# Side-chain changes in a minibinder against a NUDIX domain protein

Let's begin with a tyrosine. It sits on a strand of our target, a NUDIX domain-containing protein from a Deltaproteobacteria bacterium, flanked by an asparagine and a leucine. Facing it is a helical minibinder of 65 residues.

Here is the target: MMIRPGVSAVILGPEGVLLQHRSDNYLWGLPGGAVEPGESVREALAREVREETGLEVEPLRLVGVYSSPEHHQIITYPDGNVIHYVSSCFECRITGGTIACGPESLACAWFDPERLPPDLMPISSIRIRDTLAREVSAFIR

And here is the starting binder: MTIIEEMKELLEKLKIGQARKVYKEAYSYVQKNNHKLSPEEQKEANEIHAETVEAYKEFLEKEAQ

In silico complex, binder last:
């Protein structure tokens, strides 16, 4: 089992939170992915959001770091690959671009945080709740 | 009930036309429990998980028709 750094983005707008419908597990989830060698978390965040949604974003704050298995940070993929993530989640604002789903997304859509889809990744619901809690300090999970 | 038995039960619920919520439950159960299994059990769990994902993909494809 490999440990990988990851990033995720909570992008809030007038219509709610932006989610993408994943093609690997068919759940809705926050934009994000693994940090690649040579990238800062800021660079990985920008790349993943651009690839998955077509948007340019700027991180406003760190919402939290998520590493615990009880916060769904051990992911078993359908091919049997298992990765333990240590992920940083950022609240972001849009600075450019237009929504265009990437090749790994089935759809991108805005959801009211009070009416999230029932097939949402469990960690995504936690990250959205943490973002909306508006705590001064980032969550350590 | 064992982890494997619960995974099989969730997969069977999904196969008989269960909704998005059952799939989220099945997905979550694997993510929470797979690392607690023996290597032999993990082989079986990985097969059930792959079948679960495929069953949900098929549900979504039928719903889109």
């Amino acid at each position: 089992m490999m440990i990988r750094p990851g990033v995720s983005a909570v992008i809030l707008g007038p219509e709610g939170v932006l989610l993408q419908h994943r093609s690997d597990n068919y759940l809705w989830g926050l934009p994000g992915g693994a940090v690649e060698p040579g990238e800062s978390v800021r660079e990985a965040l920008a790349r993943e959001v651009r690839e998955e949604t077509g948007l340019e974003v700027e991180p406003l704050r760190l919402v939290g770091v998520y590493s615990s298995p009880e916060h769904h940070q051990i992911i078993t993929y359908p091919d049997g690959n298992v990765i333990h993530y240590v992920s940083s989640c950022f609240e972001c604002r849009i600075t450019g671009g237009t929504i265009a789903c990437g090749p790994e997304s089935l759809a991108c859509a805005w959801f009211d945080p009070e009416r999230l889809p029932p097939d949402l990744m469990p960690i995504s619901s936690i990250r959205i709740r943490d973002t909306l809690a508006r705590e001064v300090s980032a969550f350590i999970r | 009930m064992t982890i494997i038995e619960e995974m099989k039960e969730l997969l069977e619920k999904l196969k008989i036309g269960q909704a998005r919520k059952v799939y989220k439950e099945a997905y979550s159960y694997v993510q929470k429990n797979n690392h607690k299994l023996s290597p032999e059990e993990q082989k079986e769990a990985n097969e059930i998980h792959a079948e679960t994902v495929e069953a949900y993909k098929e549900f979504l494809e039928k719903e889109a028709q």

Every structure and effect here comes from computing and comparing predicted complexes, and none is measured.

That tyrosine is the target's Y26, and binder helix 3 lies against it. Helix 2 runs from the target's P118 and D119, past L27 and P122, to a strand carrying I74, I75 and T76.

1. In this model, K24V appears to leave the binder better at binding the target. On helix 2, the lysine touches only the target's P122, while valine touches both P122 and D119, although binder Y27 loses its own contact with P122. A compact, nonpolar side chain may fit better beside the proline ring. We carry V24 forward.

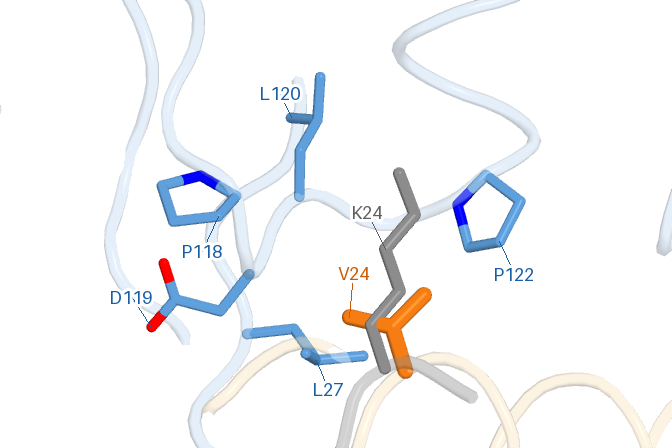
K24V, with the old side chain in gray, the new one in orange, and target residues including D119 and P122 in blue. These views use one predicted model apiece and draw its polar contacts as dashes; only those that persist from model to model count as bonds in the text.

2. The S28V change is predicted to spare affinity for the target. Serine, on helix 2, only grazes the target's P122, and valine rests against both P122 and H72. The added contact brings no clear benefit, so S28 stays.

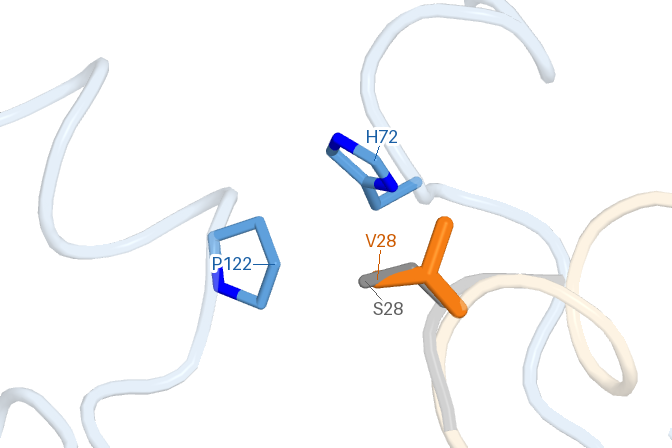
S28V with target H72 and P122.

3. Next is H35Y, whose computed binding is stronger than that of the running best. In the running best, this helix 2 histidine meets the target's M1, P69 and I74, and tyrosine keeps just P69 and I74. Its larger ring may suit those nonpolar neighbors, but the contacts alone don't explain the gain. We keep Y35.

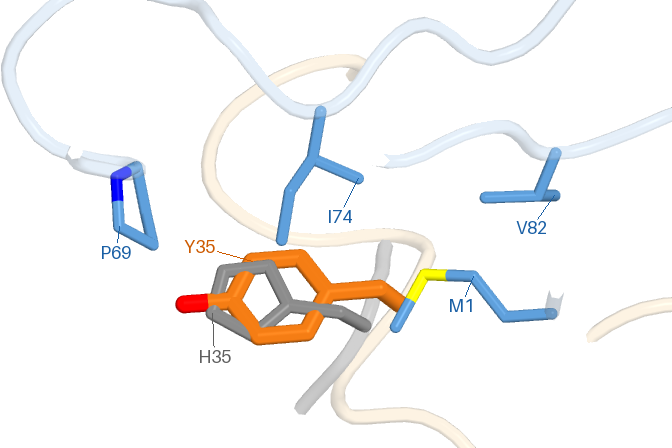
H35Y with target M1, P69, I74 and V82.

4. With V30F, the modelled binder appears better at binding the target. Both side chains reach from helix 2 to the target's T76, and the phenyl ring plausibly covers the threonine more fully. The gain comes despite losses elsewhere: binder N34 no longer nestles against T76, binder H49 loses its hydrogen bond to the T76 backbone, and binder N46 leaves target G80. F30 joins the running best.

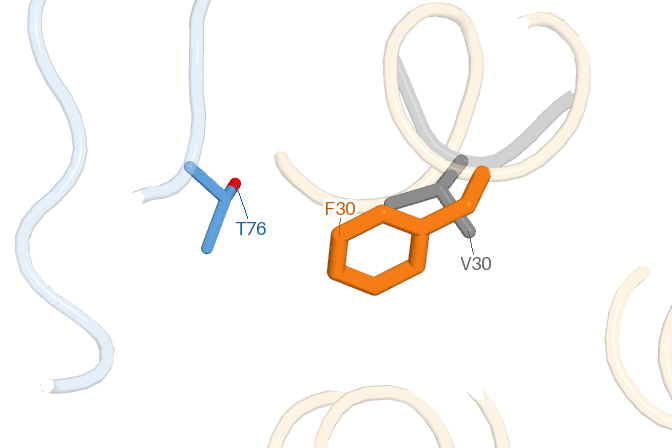
V30F with target T76.

5. Q31H leaves predicted affinity about where it was. Like glutamine, histidine on helix 2 lies against the target's I75 and T76 and hydrogen-bonds to the T76 backbone. The two seem to do the same job, and we stay with Q31.

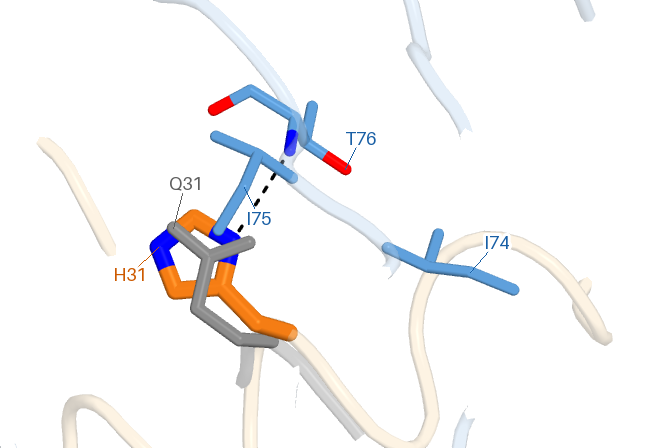
Q31H with target I74, I75 and T76.

6. For the Y23M variant, predicted binding is stronger than that of the running best. The helix 2 tyrosine touches the target's N25 and L27 and hydrogen-bonds to the N25 backbone, whereas methionine touches only L27. Nearby, binder Y27 gives up its hydrogen bond to N25 and reaches target M121, while binder V53 picks up N25. Perhaps a flexible, nonpolar side chain lets its neighbors settle well enough to outweigh the lost bonds. We carry M23 forward.

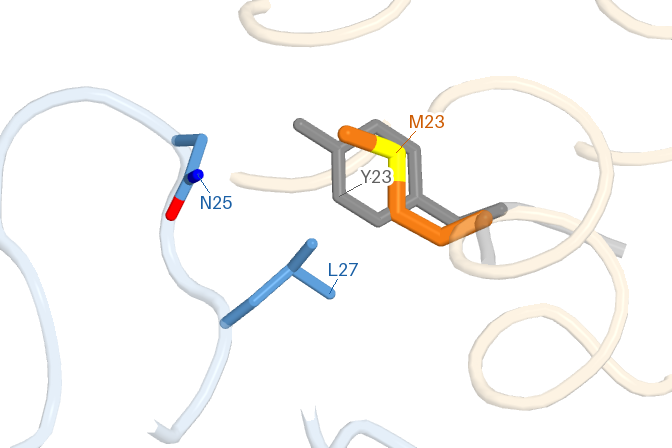
Y23M with target N25 and L27.

7. In this model, F30K appears to leave the binder far worse at binding the target. Phenylalanine rests on the target's T76, but with lysine the binder cannot be placed reliably, so we have no new contacts to read. One possible reason is the cost of burying a charge where a nonpolar group sat. F30 stays.

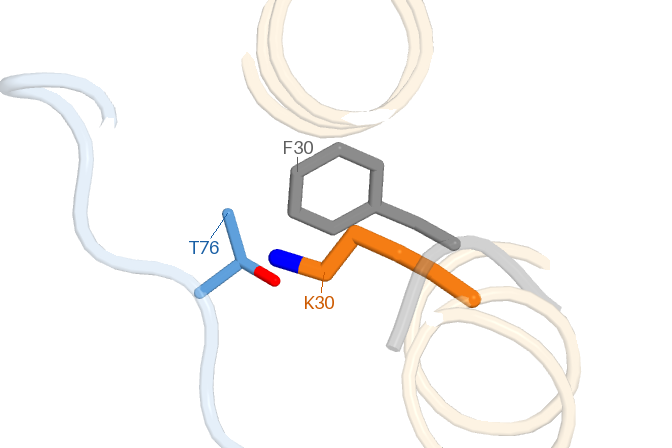
F30K with target T76.

8. The V53R change is expected to spare affinity. Valine, on helix 3, contacts the target's N25 and Y26. Arginine keeps Y26 and trades N25 for P78, while binder L60 loses touch with Y26. These shifts may cancel out, and we keep V53.

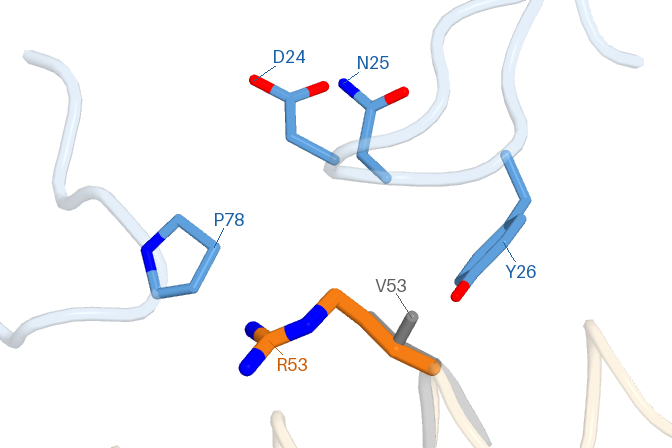
V53R with target D24, N25, Y26 and P78.

9. Now take Q18D, whose computed binding is stronger than that of the running best. This position lies in a binder loop, and neither residue makes a lasting contact with the target, so the contacts offer no explanation. Aspartate can stabilize the start of a helix, though here that is only a guess. D18 is carried forward.

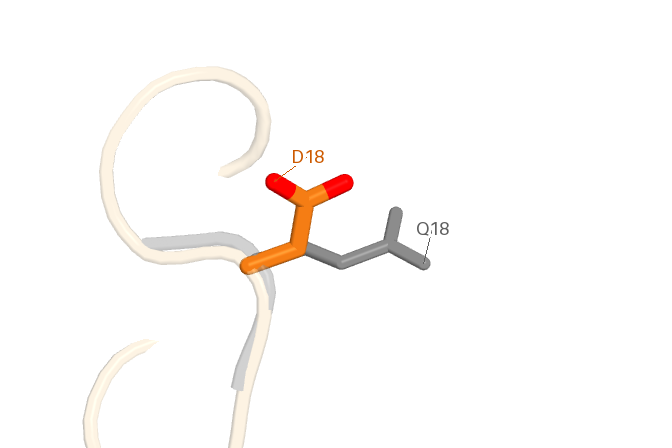
Q18D, with no target residue close enough to draw.

10. Y56K appears to make the modelled binder worse at binding the target. From helix 3, tyrosine lies against the target's Y26 and D119 and hydrogen-bonds to D119. Lysine forms a salt bridge with D119 and a hydrogen bond to the Y26 backbone, but loses the ring's packing. Those polar links apparently cannot replace it, so Y56 stays.

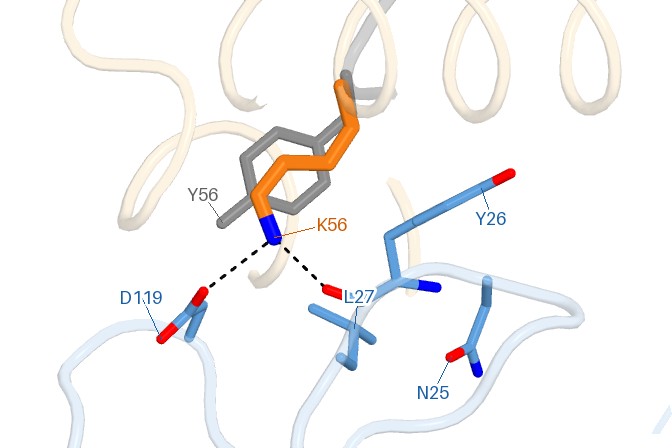
Y56K with target N25, Y26, L27 and D119.

11. The L60F change compromises predicted affinity. Leucine, on helix 3, sits against the target's Y26, while phenylalanine meets target H21 instead. The bulkier ring may not fit where leucine does, and we keep L60.

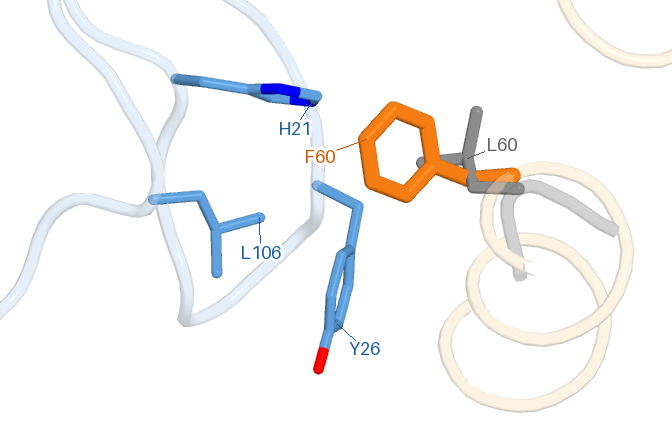
L60F with target H21, Y26 and L106.

12. For Y35G, modelled binding is weaker than that of the running best. At this point the tyrosine leans on the target's I74. Glycine has no side chain to offer, and binder Q31 also loses its packing against target T76. Lost surface and a more flexible helix could both contribute. Y35 stays.

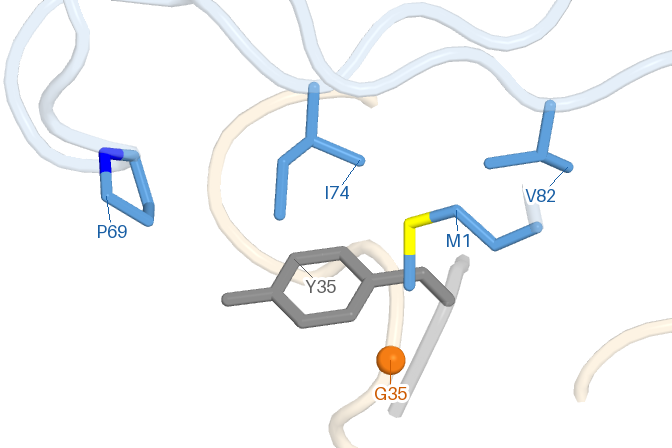
Y35G with target M1, P69, I74 and V82.

13. In this model, Y56N appears to leave the binder far worse at binding the target. Asparagine still touches the target's Y26 and adds a hydrogen bond to the N25 backbone, but all contact from this position to D119 goes, and binder V53 loses N25. It seems too short to span Y26 and D119, so we keep tyrosine.

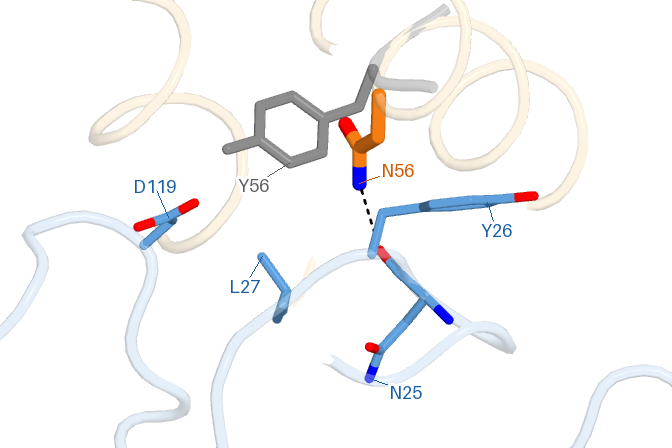
Y56N with target N25, Y26, L27 and D119.

14. Q31E is predicted to spare affinity. Glutamate gives up glutamine's contacts with the target's I75 and T76, including the backbone hydrogen bond, and bonds to target H72 instead. Either the new bond compensates or this position contributes little. Q31 remains.

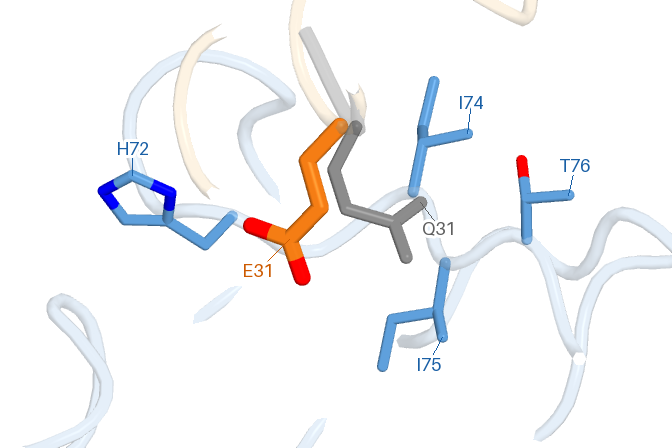
Q31E with target H72, I74, I75 and T76.

15. With E47K, computed binding is on par with that of the running best. Neither side chain on this part of helix 3 holds a contact with the target, which probably explains why reversing the charge matters so little. We keep E47.

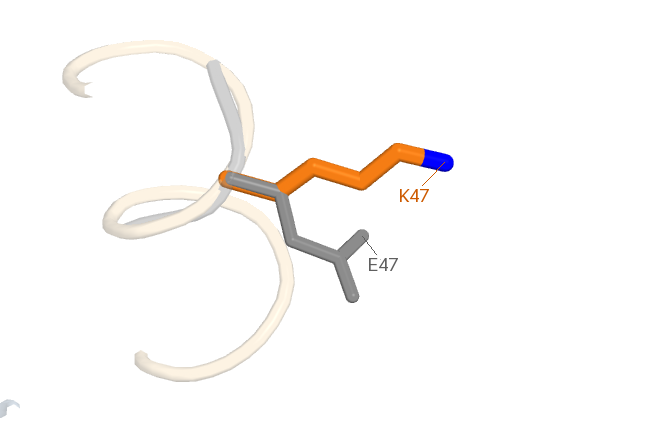
E47K, with no target residue close enough to draw.

16. Y56I appears to leave the modelled binder far worse at binding the target. Isoleucine keeps contact with the target's Y26 but loses D119. Binder M23 picks up D119, and target N25 gains binder Y27 while losing V53. A nonpolar side chain alone seems insufficient here, perhaps because this branched one lacks the ring's reach. Y56 stays.

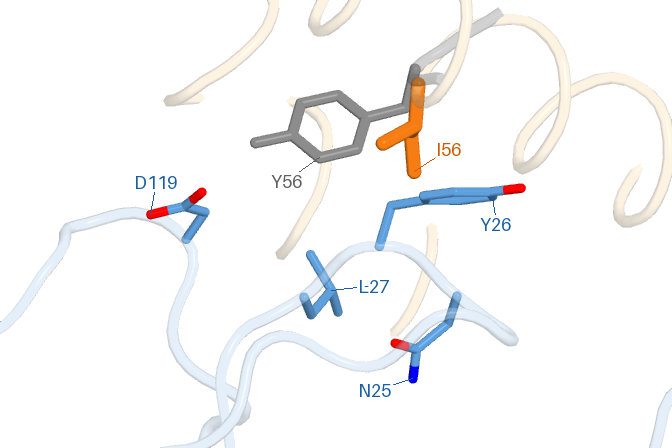
Y56I with target N25, Y26, L27 and D119.

17. The N34S change spares predicted affinity. Asparagine and serine both hydrogen-bond from helix 2 to the target's T76, and binder Y35 gains a contact with target M1. Either small polar residue seems to serve, and we stay with N34.

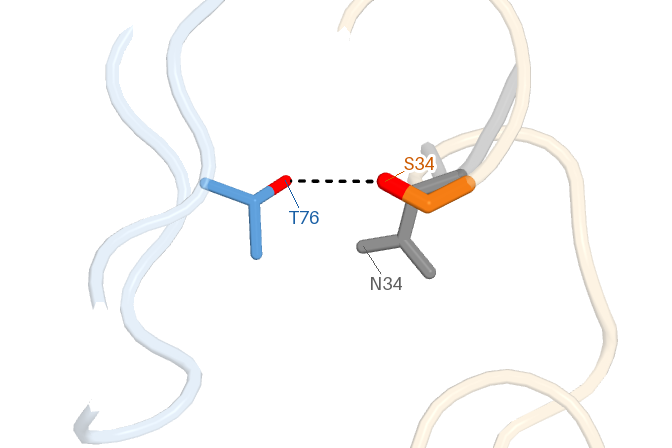
N34S with target T76.

18. For Y56F, predicted binding is on par with that of the running best. Phenylalanine lacks the hydroxyl and so loses the hydrogen bond to the target's D119, yet it still lies against both Y26 and D119. This suggests that the ring matters more than the bond. Y56 is retained.

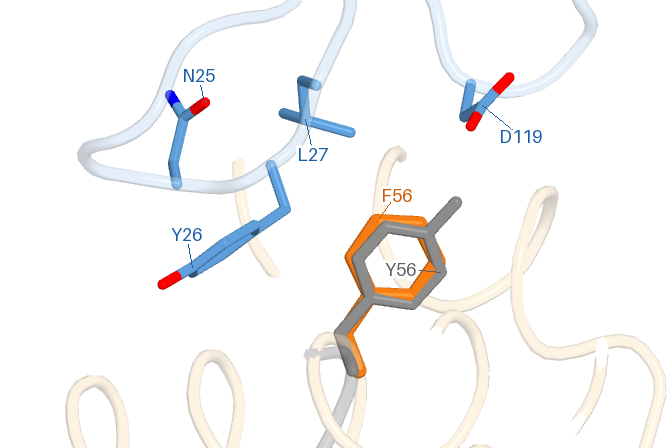
Y56F with target N25, Y26, L27 and D119.

The best design overall carries Q18D/Y23M/K24V/V30F/H35Y. It is predicted to bind far better than the start, and its interface is modelled with confidence.

Here is its sequence: MTIIEEMKELLEKLKIGDARKVMVEAYSYFQKNNYKLSPEEQKEANEIHAETVEAYKEFLEKEAQ

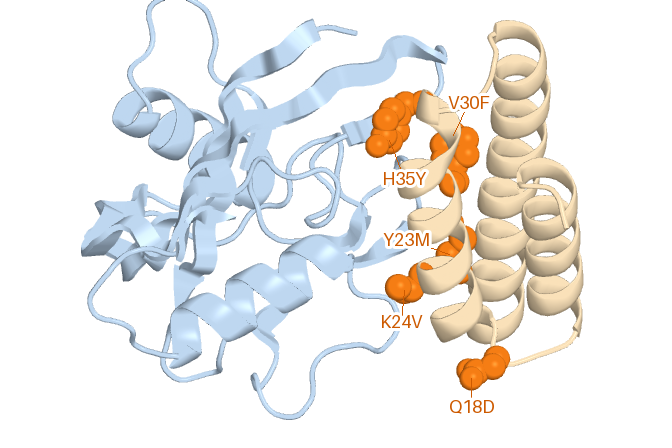
The whole final complex, with the target in pale blue, the binder in pale orange, and side chains that differ from the start as orange spheres.

So what does this target want? On binder helix 3, the predictions favor an aromatic ring at position 56, tyrosine or phenylalanine, spanning the target's Y26 and D119. Leucine at 60 also rests on Y26, as does either valine or arginine at 53.

On helix 2, they favor largely nonpolar side chains: methionine at 23 against the target's L27, valine at 24 against D119 and P122, phenylalanine at 30 against T76, and tyrosine at 35 against I74. Binder positions 31 and 34 accept the polar alternatives tried, and aspartate is favored at loop position 18 without a clear contact to explain it. Binder R20 forms a salt bridge with target D119, though no variant tests its worth.

The predictions argue against lysine at binder position 30, glycine at 35 and phenylalanine at 60, and against trading the ring at 56 for lysine, asparagine or isoleucine, even where that brings a new hydrogen bond or salt bridge.